The target was the UPF0235 protein A3I40_04020 from the Parcubacteria group, or possibly one domain of it: MKISVKVRTGAREEGVEEIDDNSFLVRVKAEPIDDKANKALLRVLARYFQVTPSVIKIIHGRSSKHKLIDVPLDNGQL

The starting binder was a 113-residue nanobody: QVQLVESGGGLVQPGRSLRLSCAASGYTISFGSVAWYRQAPGKQRELVASIRISGSTNYADSVKGRFTISRDNGKNTVYLQMNSLKPEDTAVYYCNVASKVYWGQGTQVTVSS

The two are predicted to dock like this:
């Protein structure tokens, strides 16, 4: 599935919140230094979706707080 | 390996209460939003209640004021307190995590005279 992600860096607590269908706010403790924030993002999403971080791909927005990401899972729509 | 086990369902009379539990393993329930859904025979599965990381809750209009979602992070367990039960609450109740990705097998709630 492809998801839209807004990344909030420097957060006190890490976690994932669904904003809308396939749209997420992800909090990471890492500072907004590109590789650190992106590595933390993949780790946090991997924990949320219970997959290996290496299977999650940033499709667009690698240097942006707004990203398009592929997660190799299906979710139910209402 | 994510496992969700619902319990606490049963047959009750209208006006009575039930408390549903969802015990999670392989998933930390404080890490994301957790939800209860229900599905009555011949109907689509519907959201009943959700609780966000912040502790903010959301409820279907049909259950507001009667149902309360909560969680115990120490027990890694989510609850649904269902008060003033009505026949229209009859359904299989499902726990959900990871935004509709992982589901329990469900617990039957039947409200009948």

The site combined helical target residues (V44, R47, Y48, F49), strand residues (G15 through E18, F24) and loops bearing D21, Q50 and L73. The binder met it with all three complementarity-determining regions (CDRs), numbered here sequentially rather than by an antibody scheme. CDR1 reached both helix and strand through F31, CDR2 lay against target E17, and CDR3, from A98 to Y102, ran past target Y48 and F49.

All structures and outcomes here were computed, so experiments might show different effects. Each mutant was compared with the parent, the best design up to that point.

When S99P was introduced into the starting design, predicted binding declined sharply. In CDR3, S99 had hydrogen-bonded to target E18 and Y48, touched F24, and made a backbone hydrogen bond to Y48. The mutant had no reliable pose. Proline lacks both the hydroxyl and the backbone NH, and its ring may also have distorted the loop.

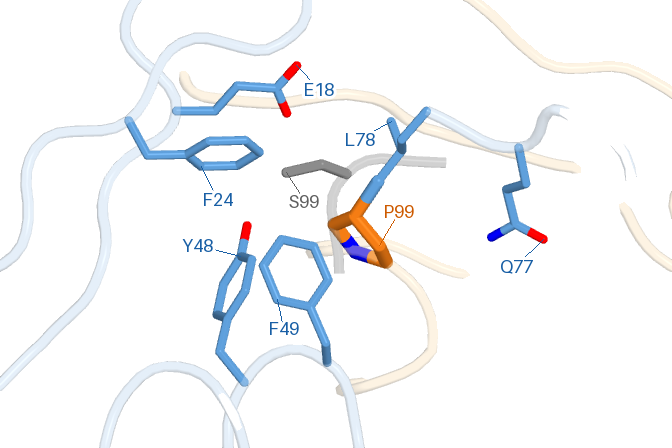
S99P near target E18, F24 and Y48, with the old side chain gray, the new one orange and target residues blue. Throughout, dashed lines are the polar contacts of just the one model drawn; only those that persist from model to model count as bonds in the text.

In the G32R, S99Q, K100R mutant, predicted recognition was far poorer than in the parent. Binder G32 had grazed target V16 and Y48, while K100 had formed a salt bridge with target D21. No convincing complex emerged. Arginine and glutamine may have crowded spaces that held glycine and serine, but the edits could not be separated.

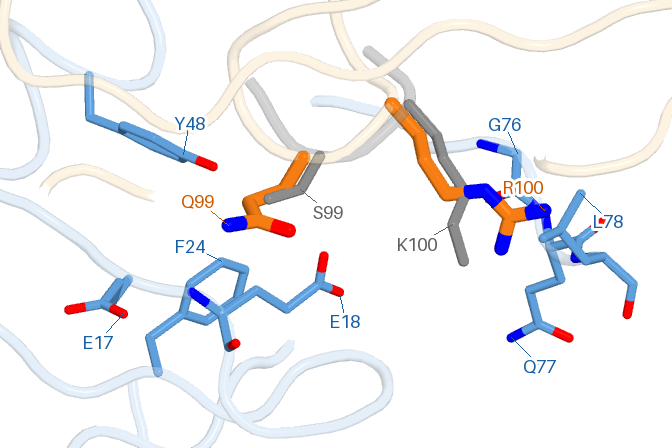
S99Q and K100R overlaid on the parent's pose, near target E18, F24 and Y48.

According to the model, F31H, A98T and K100N together greatly decreased binding, leaving the pose uncertain. Binder F31 had rested on target G15, V44, R47 and Y48, and A98 on Y48 and F49. Both nonpolar contacts were given more polar side chains, and asparagine could not replace the lysine's charge. Any of these could have mattered.

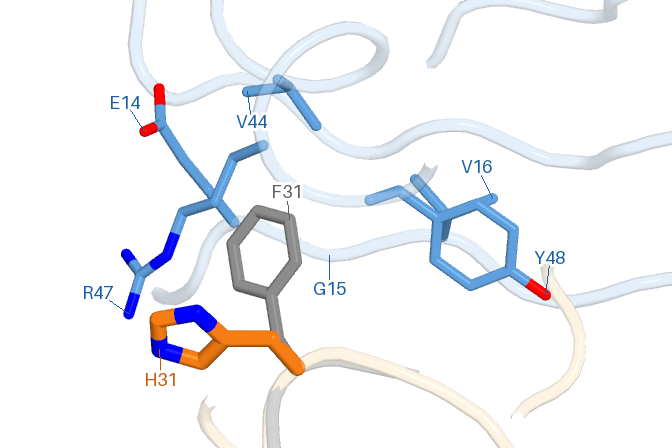
F31H overlaid on the parent's pose, near target V44, R47 and Y48.

My read on I53N, A98P and Y102W was a probable large loss in predicted affinity. Binder I53 had covered the target strand from G15 to E17, and Y102 had hydrogen-bonded to the backbone of target F49. Asparagine offered less nonpolar surface, proline constrained CDR3, and tryptophan lacked the hydroxyl. Without a dependable structure, none could be singled out.

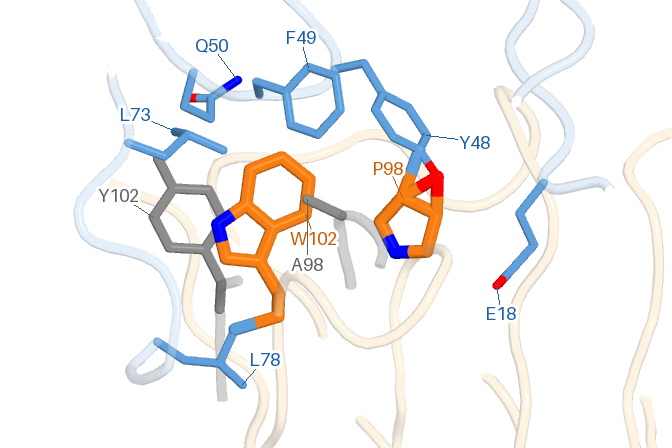
Y102W and A98P near target Y48, F49 and Q50.

G26A and A98L, when placed in the parent, shifted predicted binding very unfavorably, and the model could not settle the complex. Binder G26 had only brushed target Q50, whereas A98 sat directly against the rings of target Y48 and F49. Leucine may have been too large there, although losing a flexible CDR1 glycine could also have hurt.

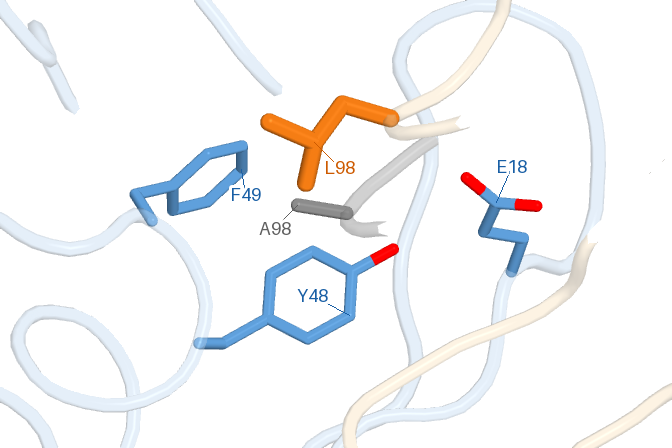
A98L beside target E18, Y48 and F49.

When F31I was introduced, predicted binding improved, and this mutant became the parent. Isoleucine kept the backbone hydrogen bond to target V16 and the packing on R47 and Y48, but gave up G15 and V44. Binder Y27 gained a hydrogen bond to the target Y48 backbone and contact with Q50, while binder R52 and K100 lost contacts with target E17 and G76, respectively. The smaller side chain perhaps let CDR1 settle better against the helix.

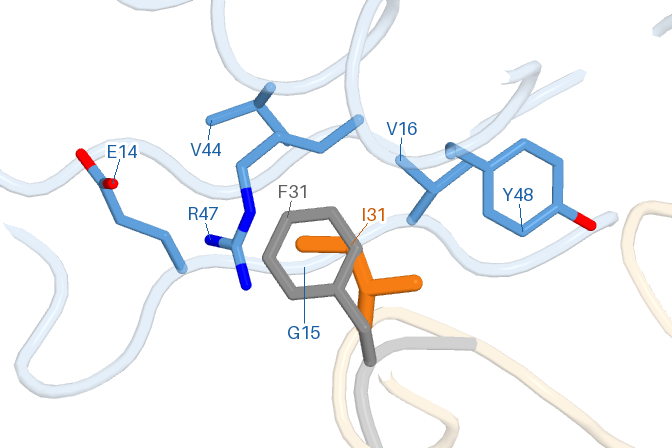
F31I among target G15, V16, V44, R47 and Y48.

In the I31V mutant, predicted recognition was poorer than in the parent. Valine kept the same target partners, V16, R47 and Y48, and binder R52 even regained contact with target E17. The contacts therefore did not explain the loss. Valine, one carbon smaller, may simply have filled the space less well.

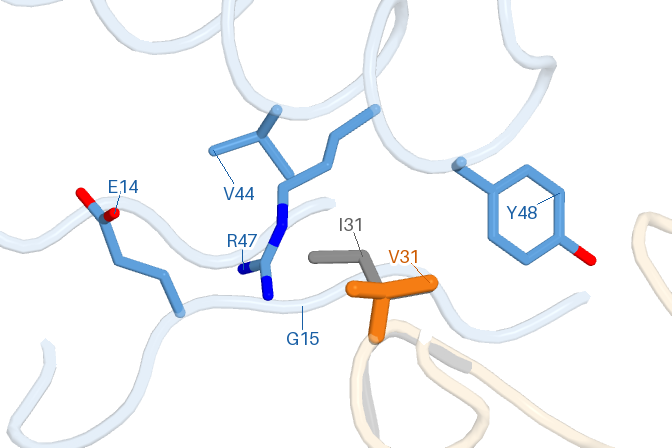
I31V near target V44, R47 and Y48.

According to the model, I31Y, A98G and V101L greatly decreased binding. No trustworthy pose remained. Tyrosine put a large ring back into CDR1, glycine removed the methyl group that touched target Y48, and leucine reshaped the contact with target F49 and L73. Small misfits may have added up.

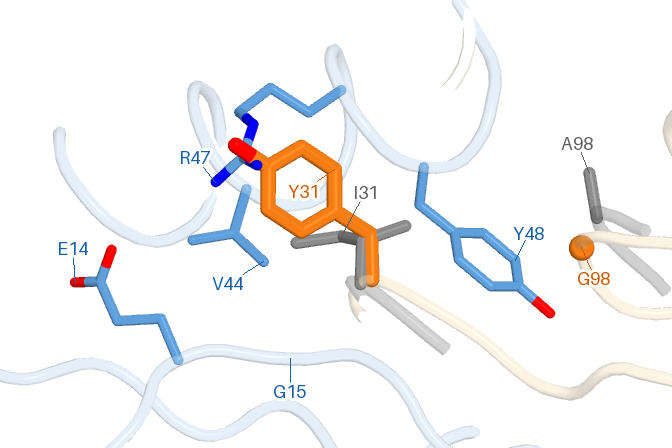
I31Y and A98G overlaid on the parent's pose, near target R47 and Y48.

For I31S, my read was a steep drop in predicted affinity. Where isoleucine had packed on target R47 and Y48, serine yielded no well-defined complex. Serine could in principle make the same backbone hydrogen bond to target V16, so this lone edit suggested that the position also needed nonpolar bulk.

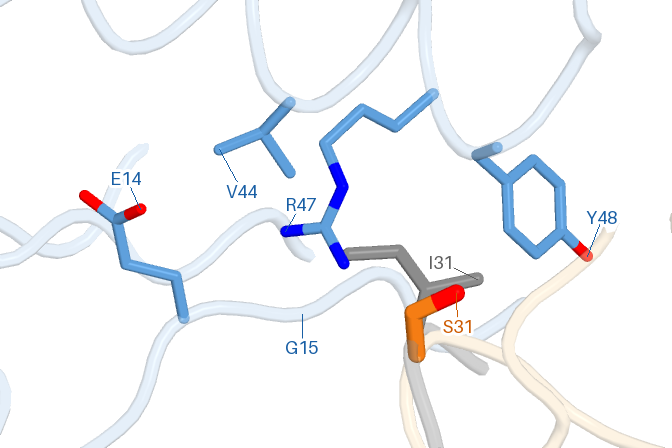
I31S overlaid on the parent's pose, near target V44, R47 and Y48.

Placed in the parent, Y27H and S33Y moved predicted binding far in the wrong direction and left the pose unresolved. Binder Y27 had packed on target Y48 and Q50 and hydrogen-bonded to the Y48 backbone, while S33 had scarcely reached target V16. Histidine may have been too short for that bond, or the new tyrosine too bulky.

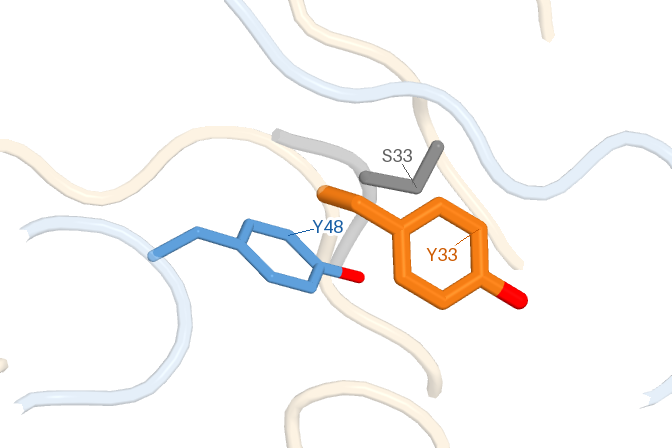
S33Y overlaid on the parent's pose, beside target Y48.

When I31Y, S54G and V101I were introduced, predicted binding declined. Binder Y31 packed only on target R47, losing Y48 and the backbone bond to V16. Glycine at 54 gave up a faint contact with target E17, while I101 added target M1 and N75 to F49 and L73. The CDR1 losses may have outweighed that wider patch, though no edit was isolated.

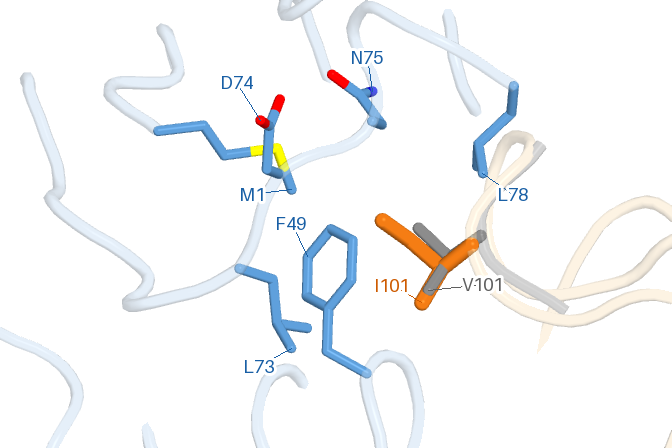
V101I among target M1, F49, L73 and N75.

In the G32F, V101S mutant, predicted recognition was much poorer, with no credible pose. Phenylalanine put a ring where binder G32 had just skimmed target V16 and Y48. Serine put a hydroxyl where V101 had met the hydrophobic target residues F49 and L73. Crowding, lost packing or both could have been responsible.

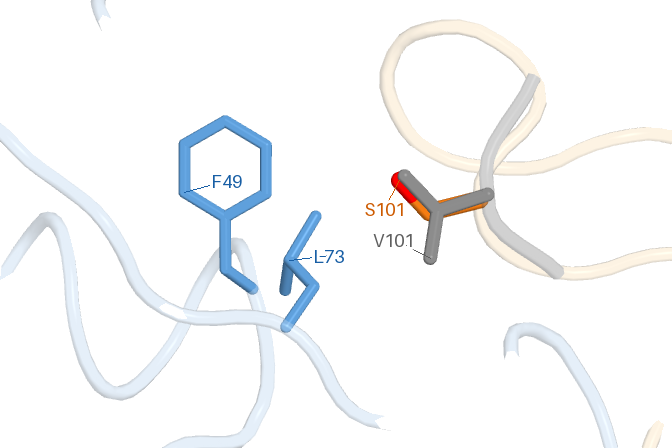
V101S overlaid on the parent's pose, beside target F49 and L73.

According to the model, I31Y with S99A left binding about unchanged, so the parent stayed. Binder Y31 again touched only target R47. Alanine lost the serine's side-chain hydrogen bonds to target E18 and Y48 but kept F24 and the backbone bond to Y48. Elsewhere, binder K100 paired with target D21, and framework R45 reached target L78. Gains and losses may have cancelled, and the serine hydroxyl appeared dispensable.

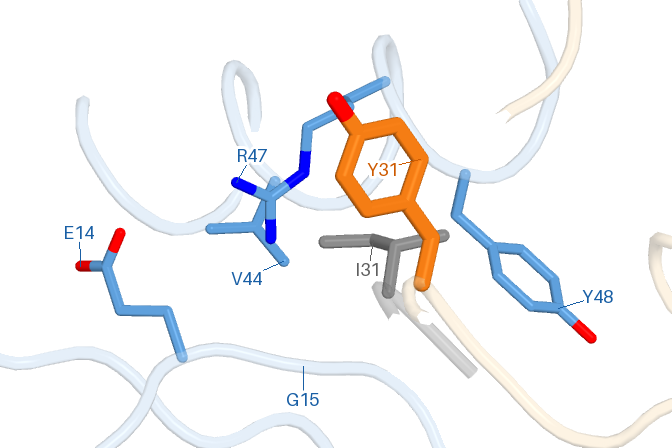
I31Y near target G15, V44, R47 and Y48.

I read S99Y as a probable major loss of predicted affinity. Serine had nestled among target E18, F24 and Y48, and with tyrosine the model found no firm placement. Tyrosine still had a hydroxyl, but carried it on a large ring, which suggested that this space was limited by size.

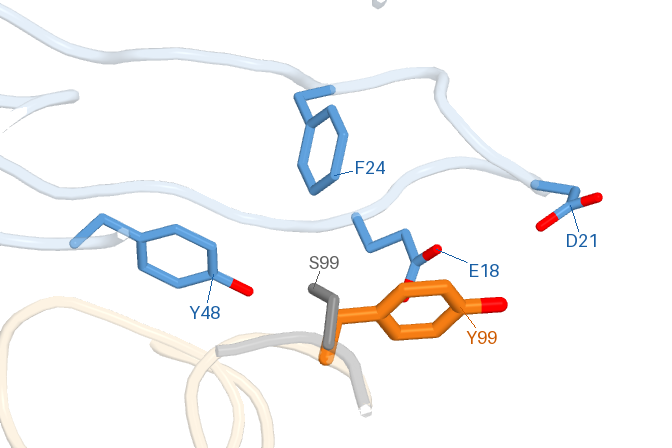
S99Y overlaid on the parent's pose, near target E18, F24 and Y48.

G32S, I53L and S54R, when placed in the parent, shifted predicted binding strongly for the worse. Binder S32 packed on target Y48, and L53 added target V16 to the G15 and E17 contacts of isoleucine. However, binder R54, replacing a serine that had grazed target E17, landed near target R27. Repulsion between the arginines was a plausible cause, though not tested alone.

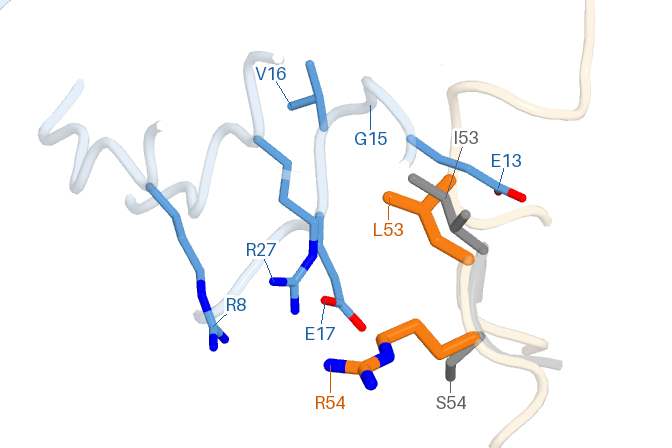
I53L and S54R near target G15, V16, E17 and R27.

When G26N and S99A were introduced, predicted binding improved, and both were carried into the new parent. Binder N26 touched target Q50 as lightly as glycine had. A99 shed the side-chain hydrogen bonds but kept F24 and the backbone bond to Y48 on the target. No added contact explained the gain. A methyl group may have suited this partly aromatic space, since burying a hydroxyl costs its bonds to water, but G26N could also have contributed.

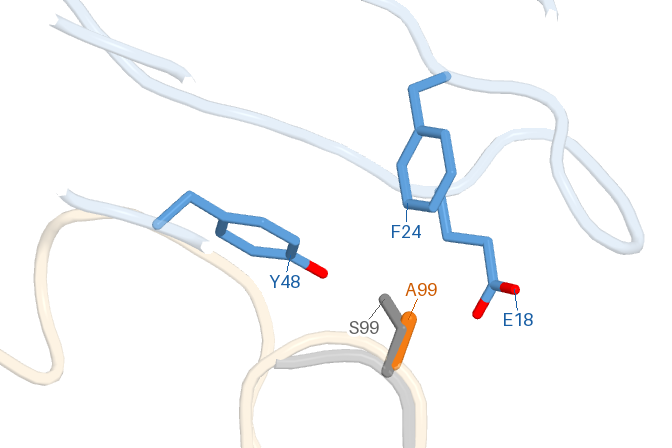
S99A among target E18, F24 and Y48.

In the T28V mutant, predicted recognition about equalled that of the parent, which was retained. Threonine in CDR1 had only grazed target R47, and the similarly shaped valine made no lasting contact. The position appeared to lie at the rim, where this swap mattered little.

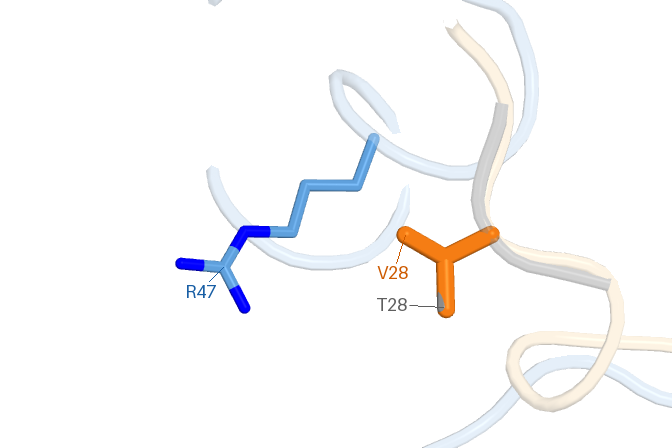
T28V beside target R47.

According to the model, R52N, I53G and K100R increased binding, and all three entered the parent. CDR2 largely let go: position 52 lost a salt bridge with target E17, and position 53 lost its G15 and E17 contacts. In CDR3, K100 had by then only brushed target G76 and Q77, whereas R100 formed a salt bridge with target E18. Binder A98 and V101 regained target F49 and N75, respectively. The trio seemed to trade CDR2 contact for a better-seated CDR3, with no single edit shown to be responsible.

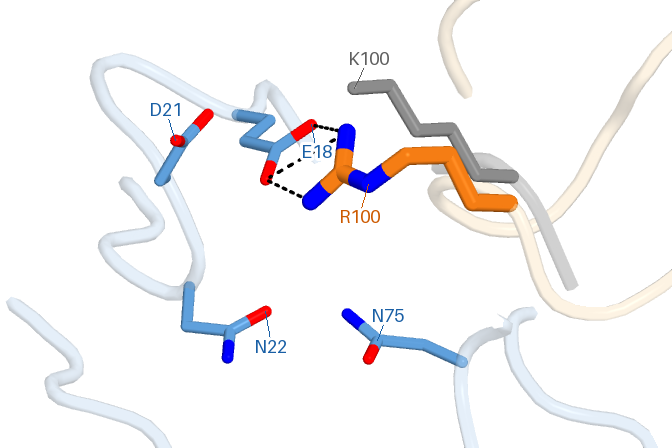
K100R near target E18, D21, N22 and N75.

My read on A99V with R100S was a probable large fall in predicted affinity, and the pose became unreliable. Valine added branching where alanine had fitted against target F24 and Y48, and serine removed the charge that paired with target E18. Either could have unseated CDR3.

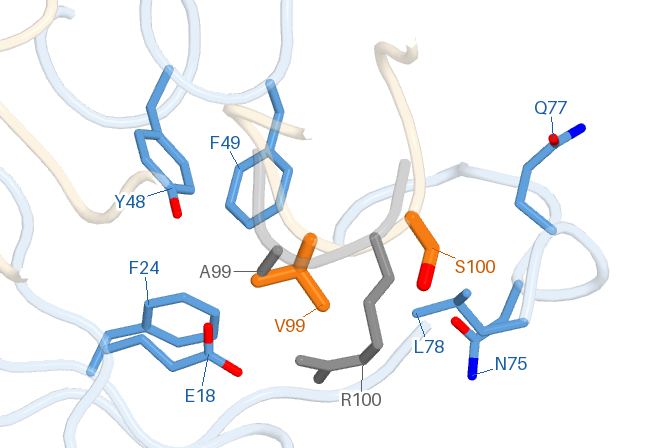
A99V and R100S near target E18, F24 and Y48.

The best design overall carried G26N, F31I, R52N, I53G, S99A and K100R. It had a confidently modelled interface and was predicted to bind far better than the start: QVQLVESGGGLVQPGRSLRLSCAASNYTISIGSVAWYRQAPGKQRELVASINGSGSTNYADSVKGRFTISRDNGKNTVYLQMNSLKPEDTAVYYCNVAARVYWGQGTQVTVSS

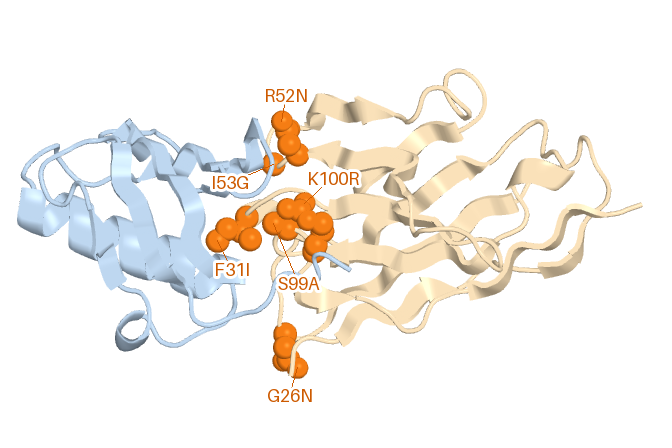
The final complex, with the target pale blue, the binder pale orange and side chains that differ from the start as orange spheres.

Taken together, the predictions favored a binder that gathered CDR1 and CDR3 around target Y48 and F49. At binder position 31, they favored a medium-sized hydrophobic side chain against target R47 and Y48, with isoleucine ahead of phenylalanine, valine and serine. They favored small residues at 98 and 99, alanine in the best design, close against the target's aromatic rings. A nonpolar residue at 101 covered target F49 and L73, and arginine at 100 paired with target E18. Binder Y27 and Y102 hydrogen-bonded to the target backbone at Y48 and F49 and, with framework V2, packed on target Q50, although neither tyrosine was edited alone. Direct CDR2 contact appeared expendable.

The clearest things to avoid in these predictions were proline or tyrosine at 99 and serine at 31. On weaker evidence from combined edits, they also disfavored bulk at 32, 33 or 98, a polar residue at 101, loss of the positive charge at 100, and an arginine at 54 facing target R27.